The target was a RecA family profile 1 domain-containing protein from Formicidae.

Target sequence: MVKLNADVHPSLSETITENLRRRNIVTIVDFISTNPIKLTNITGLLHTDVLQMKHYILKKFGGVKKNATQLLVIERNVIPTSVTCLDELLRGGLYPGQLCELCGPRASGKTQLCFTIAANVASRSGGIVWYFDTKKDFCRLRYEGIMRARNFEPKIIKDALRSTKIYQARSSYELVQVLRQSVTLCKQEQNEASFEERKILLVIIDSLPAIIFKVPRNAQQSDNQTTYELEDLAEVCRFLTMEYQAVIITVNLLSQWNSSEQTNAANITPALGKYWANIPATRLLITRLHGETRKINVWKDLRLIENSSCTVTINDIGVTS

Starting minibinder sequence: DDSSDKRLLFYYRRDDKDTYIYRDDDGNIFIYIIDDDDNLEVILITKFDGYYWVLRLKGKLER

Predicted complex (target, then binder):
């Protein structure tokens, strides 16, 4: 890492460099990524001088200009889930380029939450949903019913249904191939879209265990084979999130350690093993409380408060606070 | 945690390299690629002066 000093830019005197270091601005990456107004306040330099310094450093260290269409580097806002308490828990909702995993026991409401989020995204201008249904649990009547109960106009519902693409993947290989083919379609649609009307892509995979633990008729699966399949999936997901700023939601089950203590809360882990456990940046745990009430906990996220939670209800309008 | 609030968007491991992808509140994207020998590559994607800039740097991870 290149540290800030006078060789980086002549205006980086020892005094200025020390003031920056006290604020944890040590490297050229730190400097370039820091807001110019904050830099002006820290350094005492003129705003125009700070802008000139950033430009100089970018050119000196091999910065490459790209237009917005080449990178899809997004000033896109956070995408609300439409579940108010969940959006508060997530500090606004889902972030473009994020992979979020929903974990929970069977019948905890993971699919209902997926339908609720998908309906919200698909009803928005430019919203596109790719729903990978590995368990044949997708129900058009329920999905449409959620939109009707939310008082969406009939034209909005029709457009949302058209913007929702359902894929029924029967194996991990098929899932990866469809995802790769869908990248090509995404490139074609970008070339046709105006710059002011950017697409929002939500990818839902409900669920991963249903296809990862499936044993082919003629195949003998080992732990190594499952890992290769998950590595291929992670690579495609990385491509979609980086190149298209897709939001990806994966649905997972729990592995429960056999324990003589017999409690349900101790020693649970996400299914799919250690490799995949590290892939999602955000993991939510959904558990049943009573009746139609569910608890959603932040199980993993670097910026959110771990084990913070909210309570939701499953009803005719989907998942609600 | 002290200079900018970065949010991890994606982690990926392949070919003995870890890749971490972050976004901060200003919309900058940071890609850290770390191998098992602590070789580090940093890719910064930032908006400046009406353009997106891609800055690529290599170095060593400090322990």
């Amino acid at each position: 890492m290149v540290k800030l000093n006078a060789d980086v830019h002549p205006s980086l005197s020892e005094t200025i460099t020390e003031n920056l270091r006290r604020r944890n601005i040590v490297t050229i990456v730190d400097f370039i990524s820091t807001n110019p107004i904050k830099l002006t306040n820290i350094t005492g330099l003129l705003h125009t001088d700070v802008l000139q310094m950033k430009h100089y450093i970018l050119k000196k260290f091999g910065g490459v200009k790209k237009n917005a269409t080449q990178l899809l580097v997004i000033e896109r806002n956070v995408i609300p889930t439409s579940v108010t308490c969940l959006d508060e828990l997530l500090r606004g909702g889902l972030y473009p380029g994020q992979l979020c995993e929903l974990c929970g026991p069977r019948a905890s409401g993971k699919t209902q939450l997926c339908f609720t989020i998908a309906a919200n995204v698909a009803s928005r201008s430019g919203g596109i949903v790719w729903y990978f249904d590995t368990k044949k649990d997708f129900c058009r009547l329920r999905y449409e019913g959620i939109m009707r109960a939310r008082n969406f106009e009939p034209k909005i519902i029709k457009d949302a249904l058209r913007s929702t693409k359902i894929y029924q993947a029967r194996s991990s290989y098929e899932l990866v191939q469809v995802l790769r083919q869908s990248v090509t379609l995404c490139k074609q649609e970008q070339n046709e879209a105006s710059f002011e009307e950017r697409k929002i892509l939500l990818v839902i995979i409900d669920s991963l265990p249903a296809i990862i633990f499936k044993v082919p008729r003629n195949a003998q699966q080992s732990d190594n084979q499952t890992t290769y399949e998950l590595e291929d999936l992670a690579e495609v997901c990385r491509f979609l999130t980086m190149e298209y700023q897709a939001v990806i939601i994966t649905v997972n089950l729990l592995s429960q350690w056999n324990s003589s203590e017999q409690t349900n809360a101790a020693n649970i882990t996400p299914a799919l093993g250690k490799y995949w456990a590290n892939i999602p940046a955000t993991r939510l745990l959904i558990t049943r409380l009573h009746g139609e009430t569910r608890k959603i906990n932040v199980w993993k996220d670097l910026r959110l408060i771990e084990n913070s939670s909210c309570t939701v209800t499953i009803n005719d309008i989907g998942v609600t606070s | 945690d002290d200079s900018s609030d970065k949010r991890l968007l994606f982690y990926y491991r392949r070919d003995d390299k870890d890749t971490y992808i972050y976004r901060d509140d200003d919309g900058n994207i940071f890609i850290y690629i770390i191998d098992d020998d602590d070789n580090l590559e940093v890719i910064l994607i930032t908006k400046f002066d009406g353009y997106y800039w891609v800055l690529r740097l290599k170095g060593k991870l400090e322990r």

All structures and binding effects reported here were computed, and none was measured.

Once Y11F, L44V, I45V and F48K were introduced in trial 1, the design became a far weaker predicted binder than the starting sequence, which remained the baseline. The variant could not be placed reliably on the target. Previously, binder Y11 had rested against target N278 and I279, L44 against target I32 and S33, and F48 against target L51, K54, H55 and L58, while I45 had no stable partner. Lysine at 48 may have been repelled by target K54, but no edit was isolated.

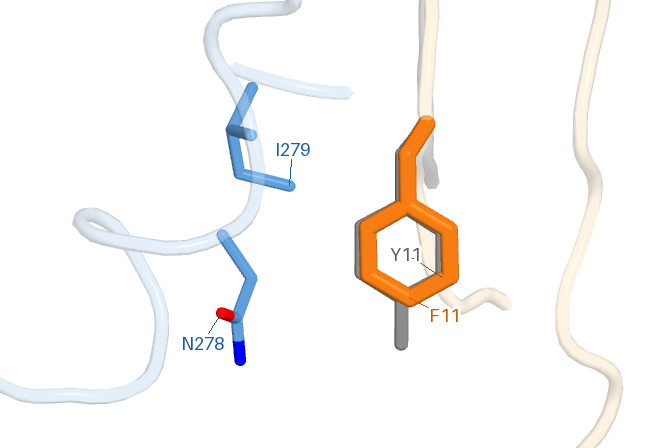
Binder edit Y11F beside target N278 and I279, with the old side chain in gray, the new one in orange and target residues in blue. In every panel, a dashed line is a polar contact in that particular model; the text counts only contacts that most of the models share.

Trial 2 modeled S3Q, which appeared to leave binding essentially unaffected. Neither side chain at this binder loop position engaged the target consistently. The pose shifted, and binder R7, L8 and L9 lost their packing against target Y95, A281 and G97, respectively, suggesting that those contacts contributed little. The edit was not kept.

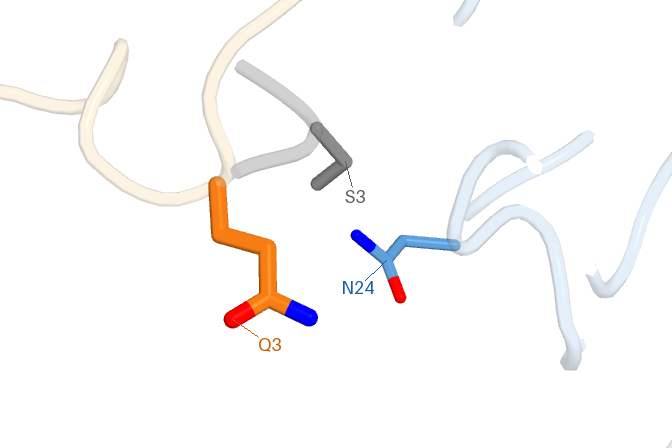
Binder edit S3Q, shown with target N24.

The predicted consequence of D25K in trial 3 was preserved binding. This loop residue had no lasting target contact with either charge, which may explain the tolerance. Binder L8 separated from target A281, and binder L9 from target Q98 and L99, at no evident cost. The baseline stayed unchanged.

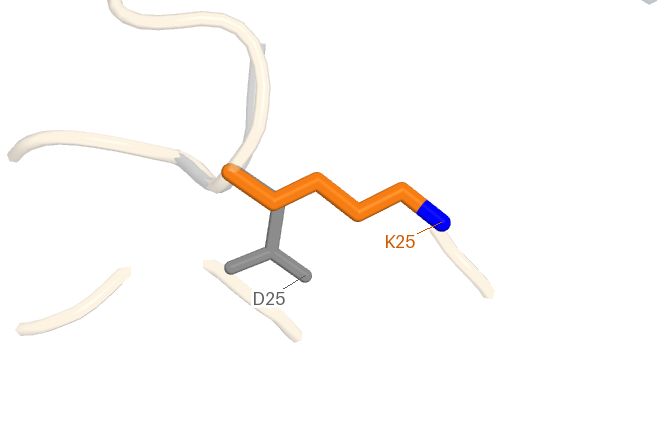
Binder edit D25K, with no target residue near enough to be drawn.

With L40F introduced in trial 4, the design became neither a tighter nor a weaker binder in the prediction. In the binder's fourth strand, leucine and phenylalanine both lay against target M1, so the larger ring found no additional partner. Binder Y11 also lost contact with target I279. The edit was set aside.

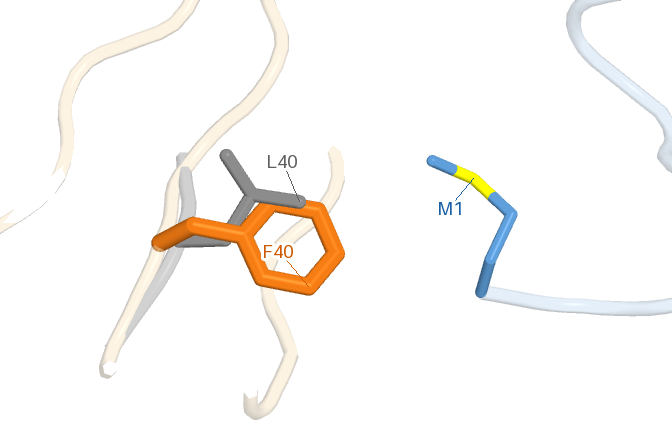
Binder edit L40F beside target M1.

Trial 5 modeled R14E, which appeared to impair binding. R14, in the binder's first strand, had formed a salt bridge with target E235, whereas glutamate carried the same charge as that partner and held no stable contact. The pose shifted and shed the same packing as with S3Q. Since those losses had been tolerated there, the broken salt bridge was the likelier cause. The baseline retained R14.

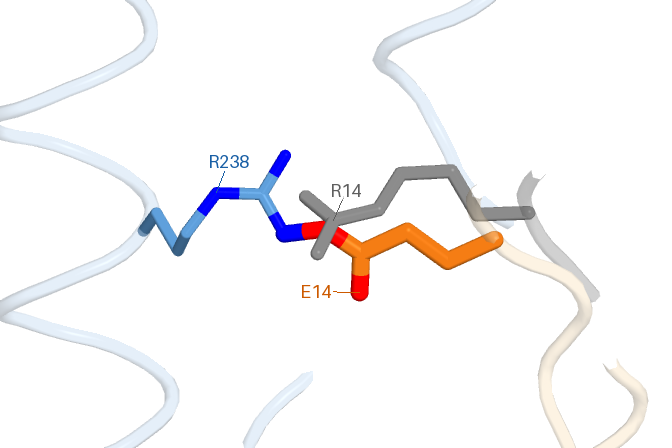
Binder edit R14E, shown with target R238.

The computed consequence of S3L, L9I, F48M and L57W in trial 6 was greatly weakened binding, and none was kept. No dependable pose emerged. In the baseline, binder S3 had no regular partner, L9 met target G97 and Q98 and paired with the backbone of target L99, F48 covered the target helix from L51 to L58, and L57 touched target I28. Losing the ring at 48 or adding bulk at 57 could have spoiled the fit, but the effects were not separable.

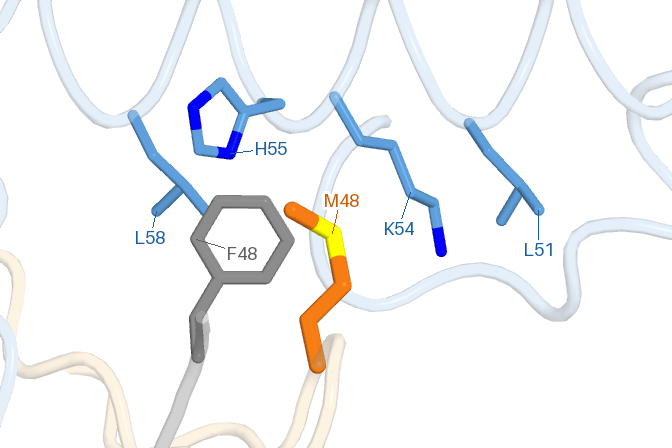
Binder edit F48M beside target L51, K54, H55 and L58.

Once R7I, Y11I, R14I and F48R were introduced in trial 7, the design became a much weaker predicted binder and was discarded. Its placement on the target was uncertain. Isoleucine could not reproduce the hydrogen bonds from binder R7 to target Y95 and the L90 backbone, or the salt bridges from binder R7 and R14 to target D301 and E235. The edits also removed aromatic packing at 11 and 48 and put a positive charge near target K54. Any of these changes could have contributed.

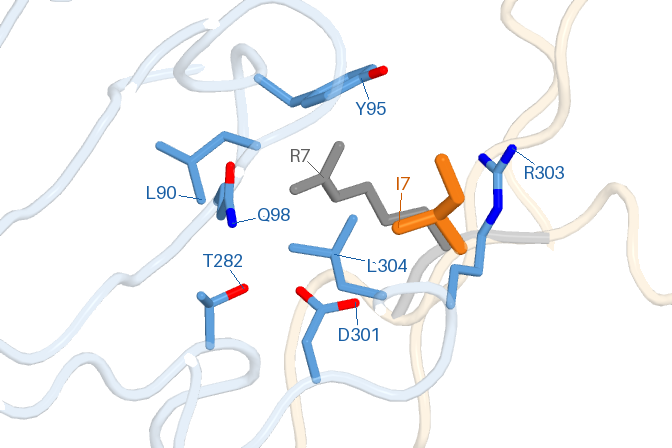
Binder edit R7I, with target residues including L90, Y95 and D301.

Trial 8 modeled L9I alone, and binding appeared about the same. In a shifted pose, the branched isoleucine kept neither leucine's packing against target G97 and Q98 nor its backbone hydrogen bond to target L99. This suggested that this part of the first strand was a loose attachment, and that L9I alone did not account for trial 6. The baseline was retained.

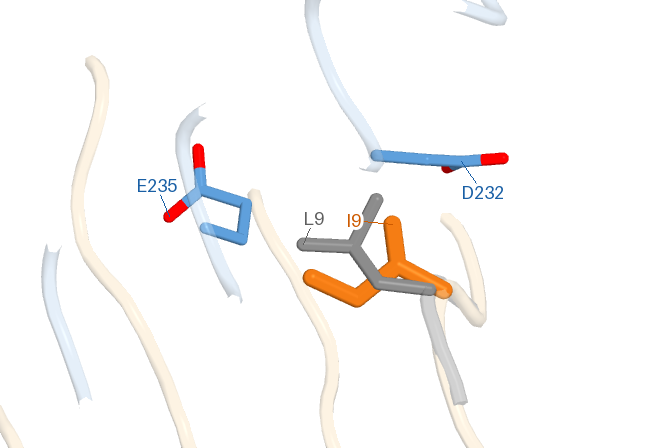
Binder edit L9I, shown with target D232 and E235.

The predicted consequence of K6W, F10Y, N28T and Y52H in trial 9 was sharply weakened binding, and the edits were dropped. Beforehand, binder K6 had only grazed target R303, while F10 sat among target L99, C237, R238, T241 and I279. Binder N28 had hydrogen-bonded to the backbone of target S33, and Y52 had paired with the backbone of target K66 and touched target A68. The variant gave no trustworthy pose, so its contacts could not identify the cause.

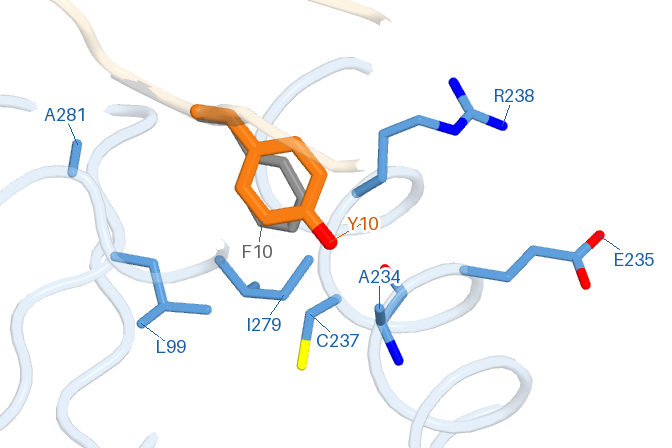
Binder edit F10Y, with target residues including L99, C237, R238 and I279.

With D26P introduced in trial 10, the design became a weaker predicted binder. Binder D26 had brushed target S33 and N35, whereas proline made no persistent contact and the pose moved. Because the original contact was so light, proline's restriction of the loop backbone near binder N28 was a plausible explanation. The baseline kept D26.

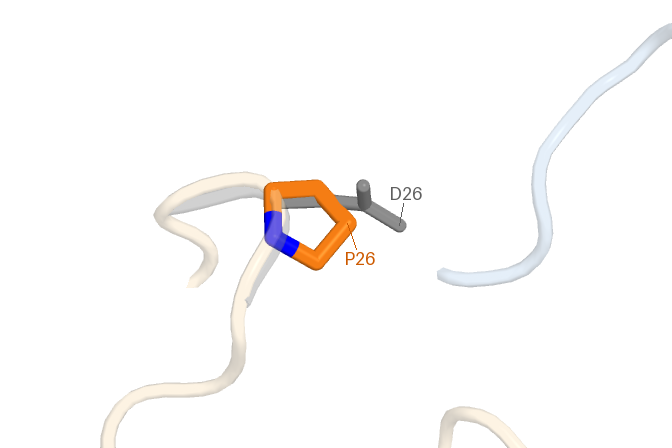
Binder edit D26P, with no target residue within drawing range.

Trial 11 modeled L57Q, which appeared to enhance binding. In the binder's fifth strand, leucine had contacted only target I28. Glutamine kept that contact, reached target M1 and V29, and hydrogen-bonded to the backbone of target V2. Binder K58 gained a backbone hydrogen bond with target M1, while binder L44 and L55 gained packing against target V29 and I28, respectively. The amide probably secured the start of the target chain while the side chain's carbon stem preserved nonpolar contact. This variant became the baseline.

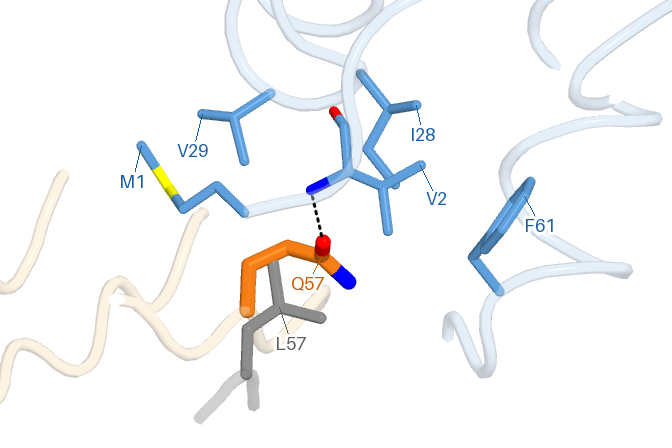
Binder edit L57Q among target M1, V2, I28, V29 and F61.

The computed consequence of adding F10R in trial 12 was strengthened binding. In the L57Q baseline, binder F10 touched only target G97, no longer occupying its original site. Arginine, in a shifted pose, just skimmed target E75 and R76. A charged side chain may have suited a largely exposed position better than an aromatic ring, but these faint contacts did not explain the gain. F10R was carried forward with L57Q.

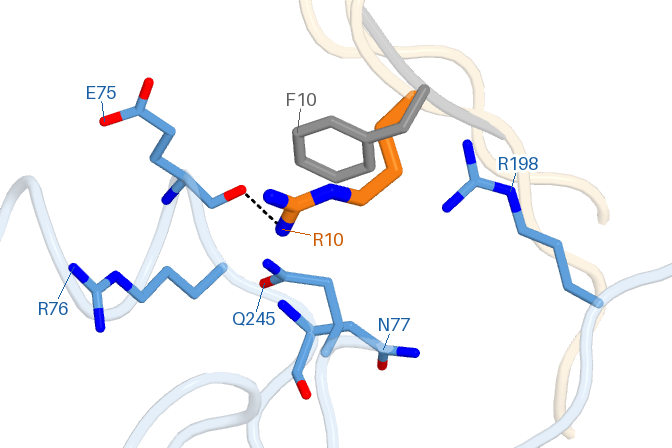
Binder edit F10R, shown with target E75, R76, N77, R198 and Q245.

Once D2S, R7E, F48L and Y51E were introduced in trial 13, the design became a tighter predicted binder and the new baseline. Binder positions 2 and 7 had no consistent target contact before or after. Leucine at 48 kept target K54 and H55 but gave up L51 and L58, while glutamate at 51 maintained tyrosine's packing against target K65 and added a salt bridge to it. As the pose adjusted, binder D49 hydrogen-bonded to target H55, and binder W53 exchanged target H55 for K59. The new charge pair was a plausible contributor, although no edit could be credited individually.

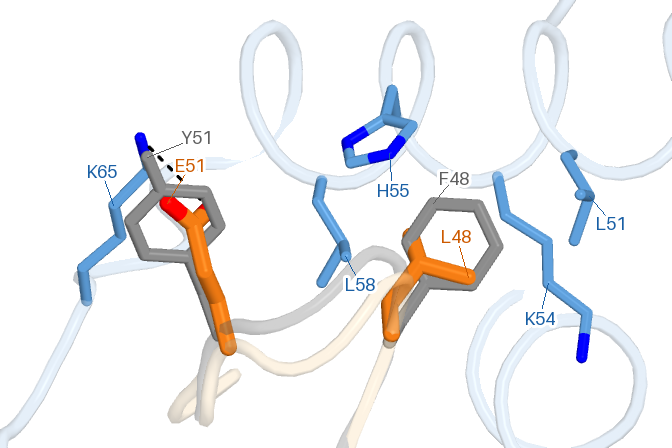
Binder edits F48L and Y51E beside target L51, K54, H55, L58 and K65.

Trial 14 modeled L48E, which appeared to impair binding severely. Glutamate lost leucine's contacts with target K54 and H55 and lay against L58 instead, forming no salt bridge with the nearby lysine. The pose moved, breaking the hydrogen bond from binder D49 to target H55 and separating binder Y52 from target K66 and L71. New contacts from binder T46, W53 and V54 evidently did not compensate. The result suggested that this helix face favored nonpolar packing despite its lysine. The edit was rejected.

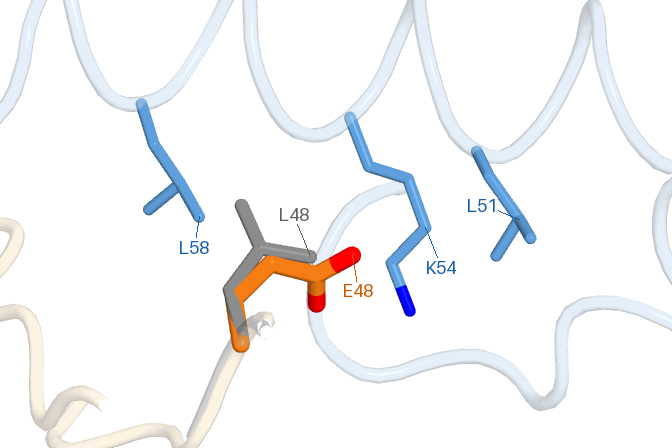
Binder edit L48E beside target L51, K54 and L58.

The best design overall came from trial 13 and carried D2S, R7E, F10R, F48L, Y51E and L57Q. It was predicted to bind far better than the starting design, with a confidently modeled interface.

Final minibinder sequence: DSSSDKELLRYYRRDDKDTYIYRDDDGNIFIYIIDDDDNLEVILITKLDGEYWVLRQKGKLER

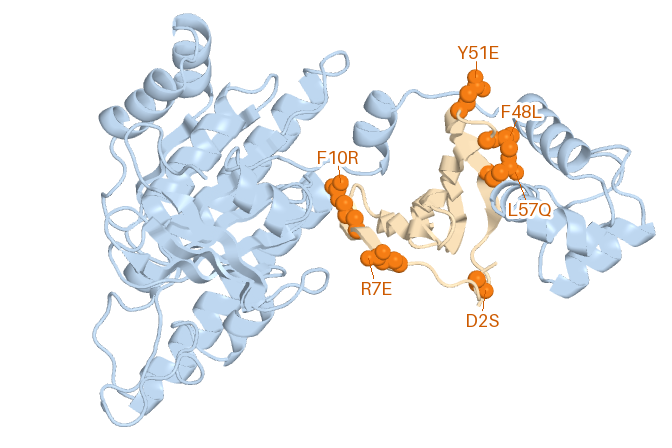
The whole final complex, with the target in pale blue, the binder in pale orange and side chains that differ from the start as orange spheres.

Overall, the predictions favored an interface carried by the binder's fourth and fifth strands. Binder Y52, V54 and K58 made backbone hydrogen bonds with target K66, V64 and M1, respectively. Hydrophobic W53 and L55 covered the target surface around L58, binder F30 and L44 covered target V29 and S33, and binder I45 met target L71 and I74, although none of these positions was varied alone. The preferred side chains were glutamine at 57, which both packed and hydrogen-bonded, and leucine or phenylalanine at 48. Arginine was favored at 10, where it ultimately hydrogen-bonded to target Q245. Glutamate at 51 complemented target K65, with support only from a combined trial.

The predictions argued against glutamate at binder position 48 and proline at 26. Lysine, arginine and methionine at 48 appeared only in unfavorable combinations and remained suspect. Glutamate at 14 was disfavored in the starting design, but R14 ended up near the like-charged target R198, so that preference may not extend to the final pose.